# Substitutions in a minibinder against an Smr domain-containing protein

Target, Smr domain-containing protein: MQIIDLHGVSHRDVYGMIEKPCVDGDIPFVVITGKSNTMKKIVSQIVATFGLHTKEKLGNTGRLIVCEDQPTV

Starting binder: SRKLRKIRRLARRVERYVRRVERDFERNMRRIIREFIRALEAGMDREDAELKYGHPIHGQFVIKARYMKIAERQAKEKLAAILSQ

Modelled complex:
Amino acid sequence: MQIIDLHGVSHRDVYGMIEKPCVDGDIPFVVITGKSNTMKKIVSQIVATFGLHTKEKLGNTGRLIVCEDQPTV
Amino acid sequence: SRKLRKIRRLARRVERYVRRVERDFERNMRRIIREFIRALEAGMDREDAELKYGHPIHGQFVIKARYMKIAERQAKEKLAAILSQ
Repeated sequence: MQIIDLHGVSHRDVYGMIEKPCVDGDIPFVVITGKSNTMKKIVSQIVATFGLHTKEKLGNTGRLIVCEDQPTV
Repeated sequence: SRKLRKIRRLARRVERYVRRVERDFERNMRRIIREFIRALEAGMDREDAELKYGHPIHGQFVIKARYMKIAERQAKEKLAAILSQ
């Protein structure tokens, strides 16, 4: 499972760092955001443009898991 | 002929799914493009508008491709299951 560490990354650089995993990377993957609600919101908004969503495990609030829907045909 | 009825039913489900994916893509693209045009008309800086609306446009193509790939995989799996009965 890929891990992308955004610690110390400027908000304007986040899209460029997570775009490729969203487009053609293995899903799910992990984004280390720290406890910043602003960074979590930015990541969640970006992945939503690719039809993905985020999960946060109880007790592990410094990261988001980027997941895809599994629709049934 | 029971297998054939199941295959026809699968084909209709796949067709309905694909039509929904295409409708969602078209609806969302029209909305994004309309918002982009309105933002430019309201005086938004061109580079800011391109960034704000270009990413969602790219995203729509990615979403469509992902859902079509899911349909291909599931259709193949379900067809194989029917044929093995």

Nothing here has been tested at the bench: every structure and every effect on binding is a model's prediction.

## 1. Y67F

Per the model, binding after Y67F moves neither up nor down. In binder helix 2, either ring packs against target P71, so the hydroxyl appears dispensable. Binder I70 loses contact with P71, while binder R73 gains a hydrogen bond to target Q70. The starting design remains the parent sequence.

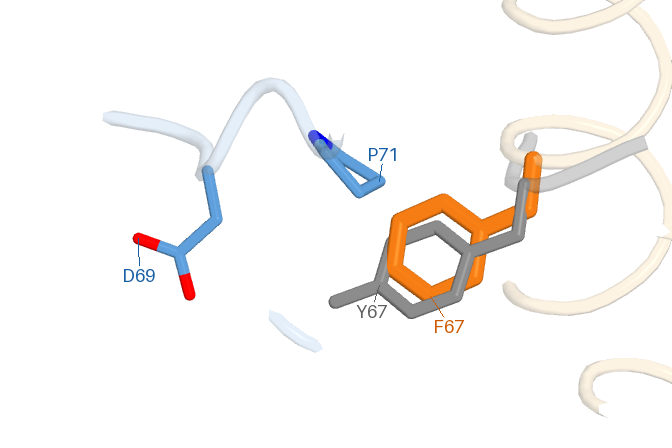
Y67F beside target D69 and P71, with the old side chain in gray, the new one in orange and target residues in blue. These views use one predicted model apiece and draw its polar contacts as dashes; the text goes by what most predictions agree on, which may be fewer bonds.

## 2. R73S

Once R73S is introduced, the predicted interaction persists essentially unaltered. Binder R73, in helix 2, only grazes target Q70, and serine makes no lasting contact with the target. The long, charged side chain seems to contribute little, and the parent stays.

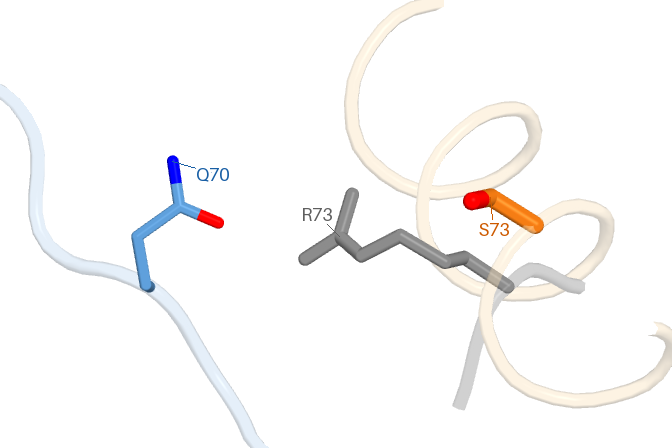
R73S with target Q70.

## 3. R66Y

Against the target, R66Y makes for a far worse predicted binder. R66, in helix 2, hydrogen-bonds to the backbone of target C22 and F50, packs against L52 and forms a salt bridge with E68. The candidate cannot be placed with confidence. Tyrosine lacks arginine's positive charge and multiple hydrogen-bond donors, so it probably cannot sustain this network.

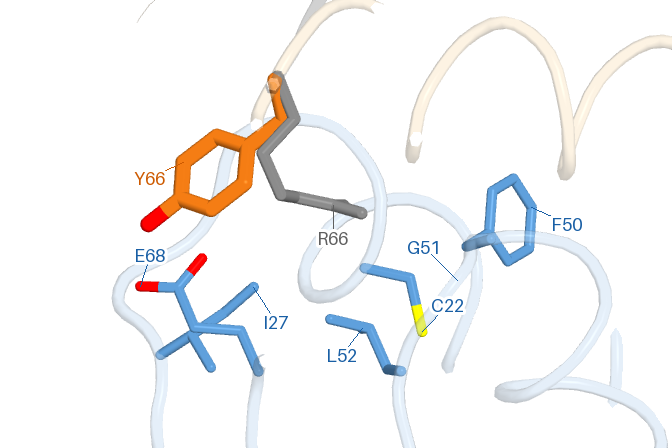
R66Y, laid onto the parent's pose, with target C22, I27, F50, G51, L52 and E68.

## 4. I63Q

Checked in silico, I63Q looks like a major downgrade. Binder I63, in helix 2, rests on target F50 and G51. Glutamine keeps both contacts and adds a hydrogen bond to the backbone of target A48. That bond evidently does not compensate, perhaps because this surface favors isoleucine's compact, nonpolar shape.

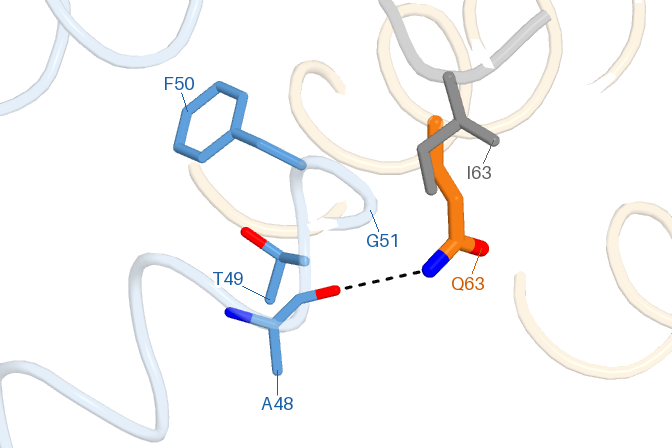
I63Q with target A48, T49, F50 and G51.

## 5. Y67E

With Y67E introduced, predicted affinity holds about steady. Glutamate gives up the ring's packing on target P71 and finds no stable replacement. Together with Y67F, this suggests that binder position 67 touches the target without supplying much of the binding. The parent is retained.

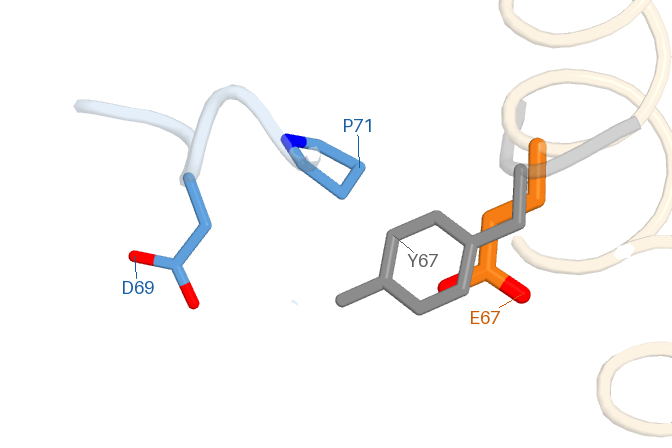
Y67E with target D69 and P71.

## 6. Q60Y

Variant Q60Y is predicted to be strongly affinity-lowering. Binder Q60, in helix 2, makes only fleeting contact with target T49, yet the tyrosine candidate has no reliable bound pose. A bulky ring might disturb the binder's local structure, but the contacts do not explain the loss.

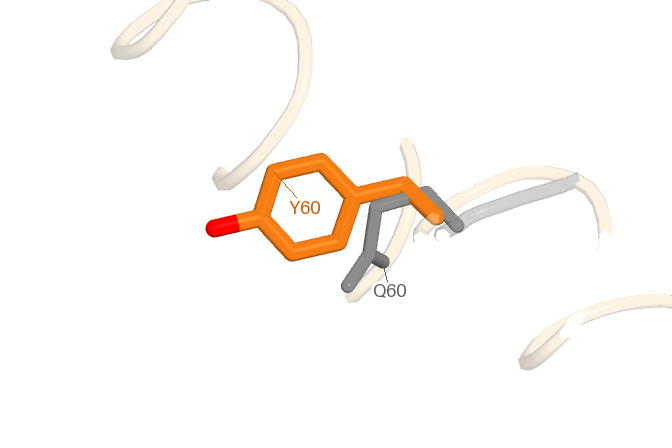
Q60Y, with no target residue close enough to be drawn.

## 7. G59P

Modelled binding after G59P moves sharply downward. Binder G59, in helix 2, just brushes target T49 and F50, whereas proline packs against both. The binder loses the hydrogen bond from H58 to target E19 and the packing of I70 on target P71, though its R73 gains a bond to target Q70. Proline may crowd a close approach, and it also tends to distort helices.

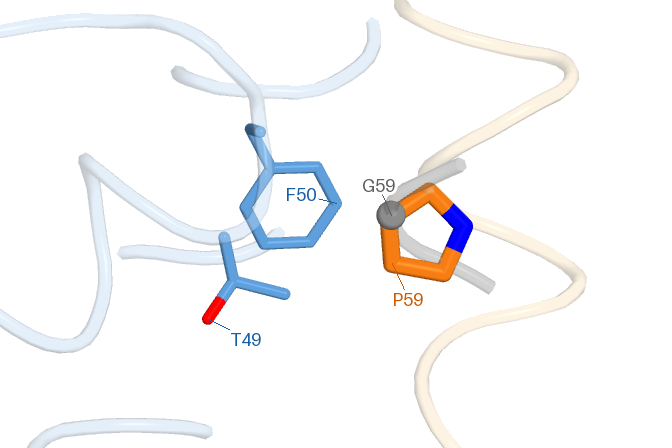
G59P with target T49 and F50.

## 8. Q74N

Once Q74N is introduced, the computed interaction weakens greatly. Binder Q74, in helix 2, hydrogen-bonds to the backbone of target P71 and V73 and packs against V73. The asparagine candidate yields no dependable pose. It keeps the amide but is one methylene shorter, so reach is a plausible problem.

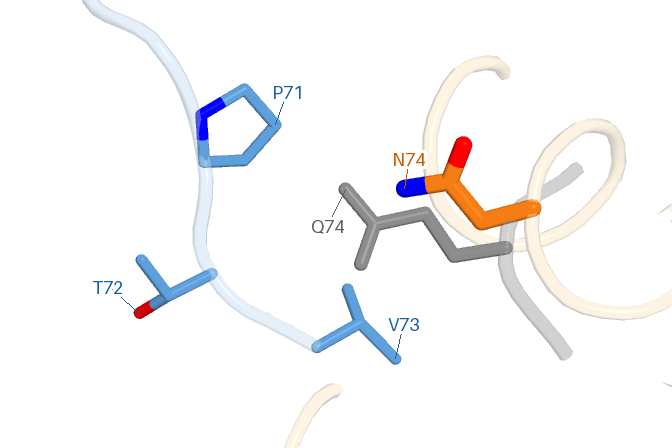
Q74N with target P71, T72 and V73.

## 9. K78R

K78R makes for an essentially unchanged binder in the model. At this helix 2 position, lysine and arginine both hydrogen-bond to the backbone of target V73, so either long, basic donor seems adequate. Binder V14 loses its packing on V73 at no evident cost. The parent keeps K78.

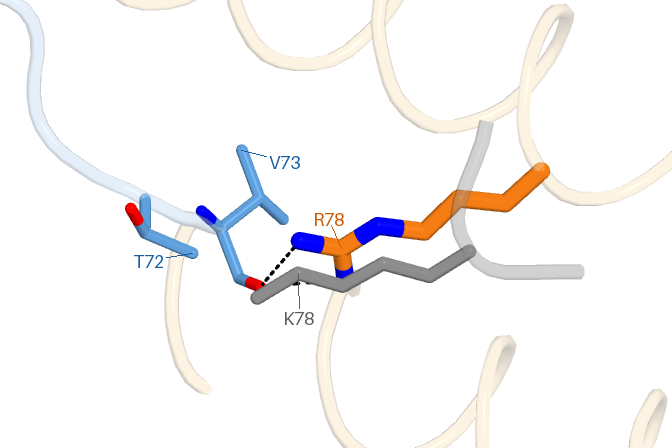
K78R with target T72 and V73.

## 10. E50L

Checked in silico, E50L looks like a wash. Neither residue at this helix 2 position holds a contact with the target, which likely explains the tolerance. As with Y67F, binder I70 leaves target P71 and binder R73 bonds to target Q70, with no net benefit. The parent stands.

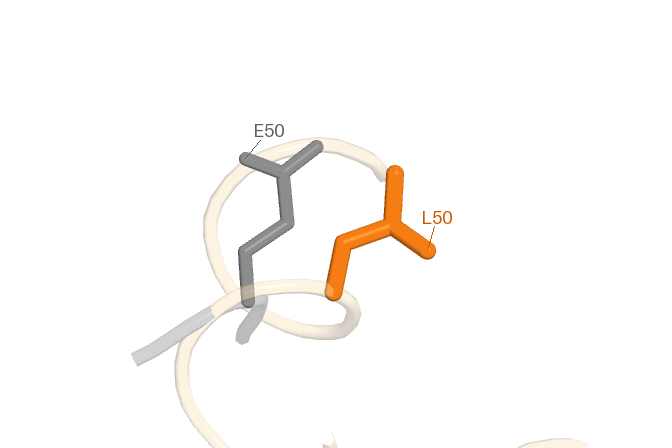
E50L, with no target residue near enough to be shown.

## 11. R13F

With R13F introduced, predicted affinity falls steeply. Binder R13, in helix 1, only skims target V73, and the phenylalanine candidate cannot be confidently positioned. A flexible, charged side chain may suit the end of the target chain better than a rigid ring, but so light a contact leaves the cause uncertain.

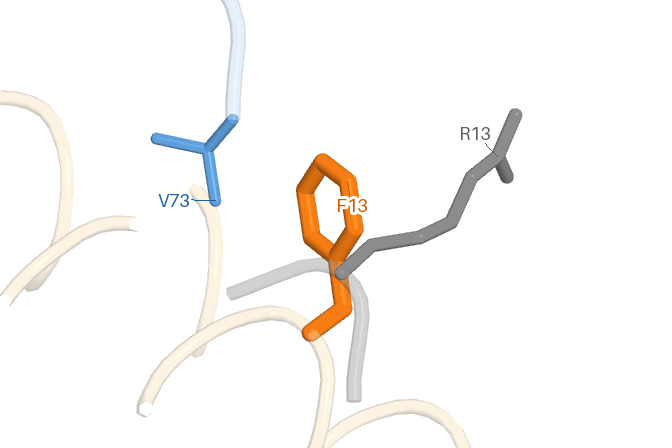
R13F with target V73.

## 12. H55S

Variant H55S is predicted to be affinity-lowering. Binder H55, in helix 2, packs against target Y15, and serine replaces that packing with a hydrogen bond. Binder I70 also shifts from target P71 to Q70, and binder R73 bonds to Q70. Covering the Y15 ring with a larger side chain appears to be worth more than the new polar contacts.

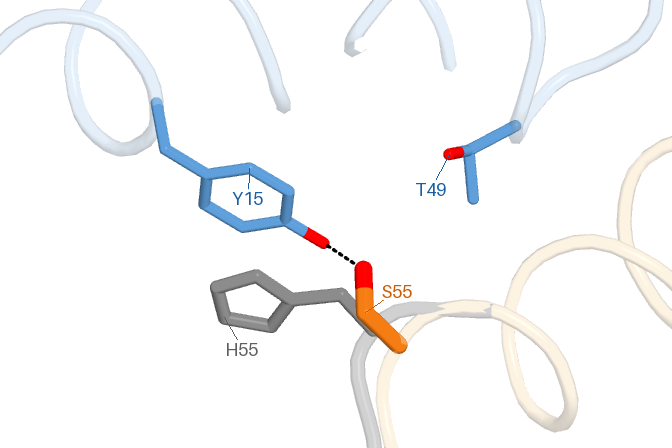
H55S with target Y15 and T49.

## 13. G59S

Per the model, binding after G59S moves far downward. Glycine's light touch on target T49 and F50 gives way to a candidate with no trustworthy pose. Both proline and the much less disruptive serine fare badly, suggesting that the binder has little room for a side chain here.

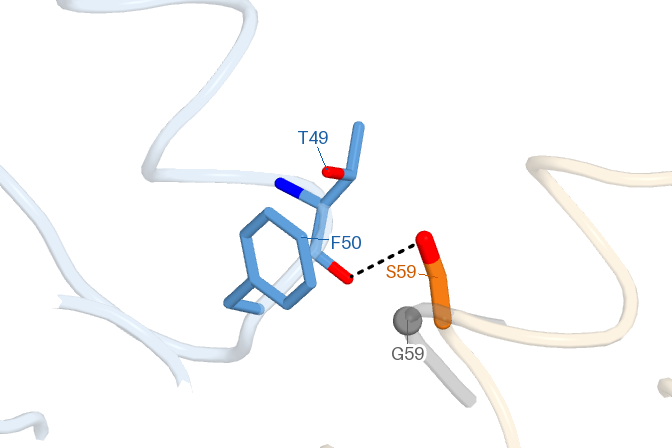
G59S with target T49 and F50.

## 14. Q74E

Once Q74E is introduced, the predicted interaction weakens. Glutamate still packs on target V73, but the hydrogen bonds to the P71 and V73 backbone disappear, as does binder V14's contact with V73. Glutamate has glutamine's length but cannot donate to backbone carbonyls. Read alongside Q74N, this suggests that the position needs both reach and a donor.

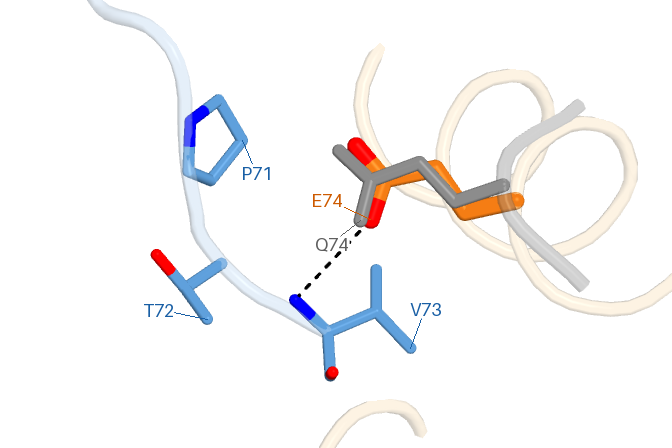
Q74E with target P71, T72 and V73.

## 15. Y17F

Y17F makes for a better predicted binder. In binder helix 1, both rings pack against target P71 and V73. Dropping the hydroxyl may suit these nonpolar partners by sparing a polar group from partial burial, though the unchanged contacts cannot confirm this. The candidate becomes the parent sequence.

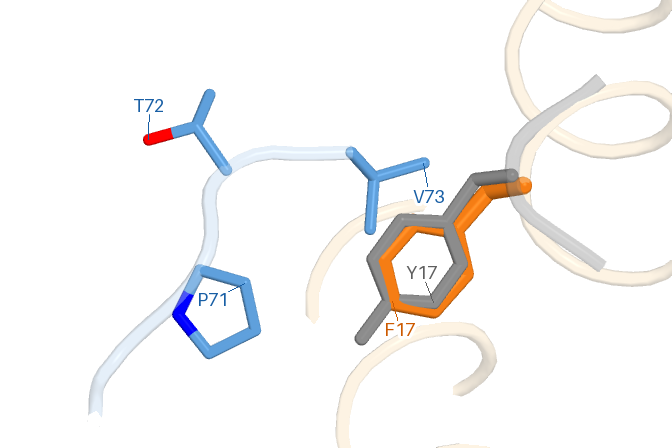
Y17F with target P71, T72 and V73.

## 16. H55R

Checked in silico on the F17 parent, H55R looks like an upgrade. Arginine packs against target Y15, as histidine does. Its long chain and flat, charged tip may cover the ring better, possibly through a cation–π interaction, which fits the loss seen with the small serine. The parent sequence now carries Y17F+H55R.

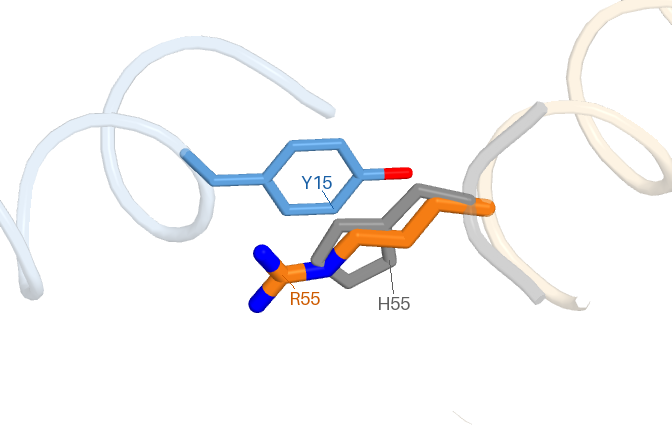
H55R with target Y15.

## 17. I63L

With I63L introduced, computed affinity falls sharply. Leucine still packs on target F50 and G51, and binder Y67 gains packing and a hydrogen bond with target D69. However, binder H58 stops packing on target E19, and binder R13 loses the hydrogen bond it makes to the target V73 backbone in the current parent. Since glutamine also fares badly, isoleucine's β-branched shape seems to matter beyond hydrophobicity alone. The parent keeps I63.

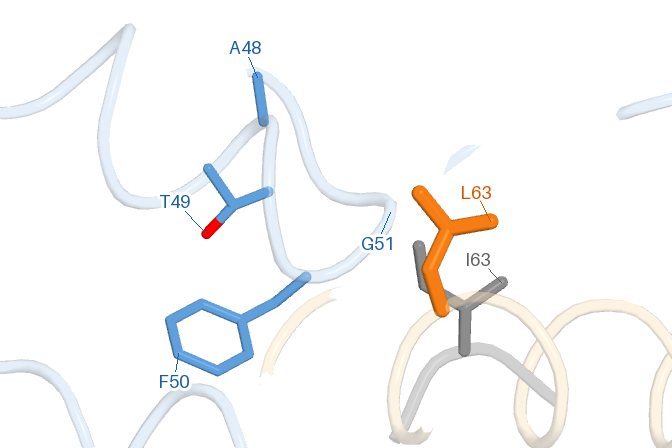
I63L with target A48, T49, F50 and G51.

## The resulting design

The best design overall is Y17F+H55R. It is predicted to bind better than the starting sequence, and its interface is modelled with confidence.

Final binder: SRKLRKIRRLARRVERFVRRVERDFERNMRRIIREFIRALEAGMDREDAELKYGRPIHGQFVIKARYMKIAERQAKEKLAAILSQ

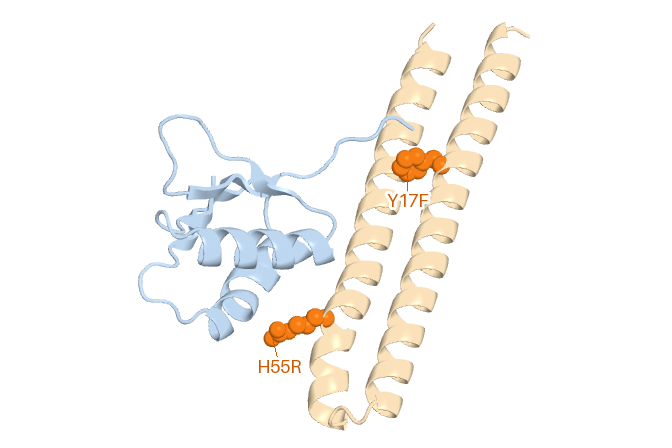
The whole final complex, with the target in pale blue, the binder in pale orange and the side chains that differ from the start as orange spheres.

## What this target wants from a binder

Around target C22, F50, G51 and E68, the predictions favor precise fit from binder helix 2: arginine at 66 for backbone hydrogen bonds and a salt bridge, isoleucine at 63 for shape, and glycine at 59 for a close approach. Nearby, binder V62 packs on target V23 and F50, and binder H58 bonds to target E19, though neither is tested by substitution. Against target Y15, binder position 55 does best with a long side chain that can lie on the ring, with arginine ahead of histidine and serine behind both.

At the target's P71–V73 tail, the predictions favor nonpolar packing combined with hydrogen bonds to the backbone. That means phenylalanine at binder position 17, glutamine at 74, and either lysine or arginine at 78. Binder positions 50, 67 and 73 tolerate the substitutions tried.

The predictions argue against aromatic replacements for binder R13, Q60 and R66, against adding a side chain at 59, against shortening or charging Q74, and against replacing I63, even with leucine. Extra contacts are no guarantee of progress: several candidates gain a hydrogen bond yet are predicted to bind worse, while both improvements keep the same target partners and change only the side chain that meets them.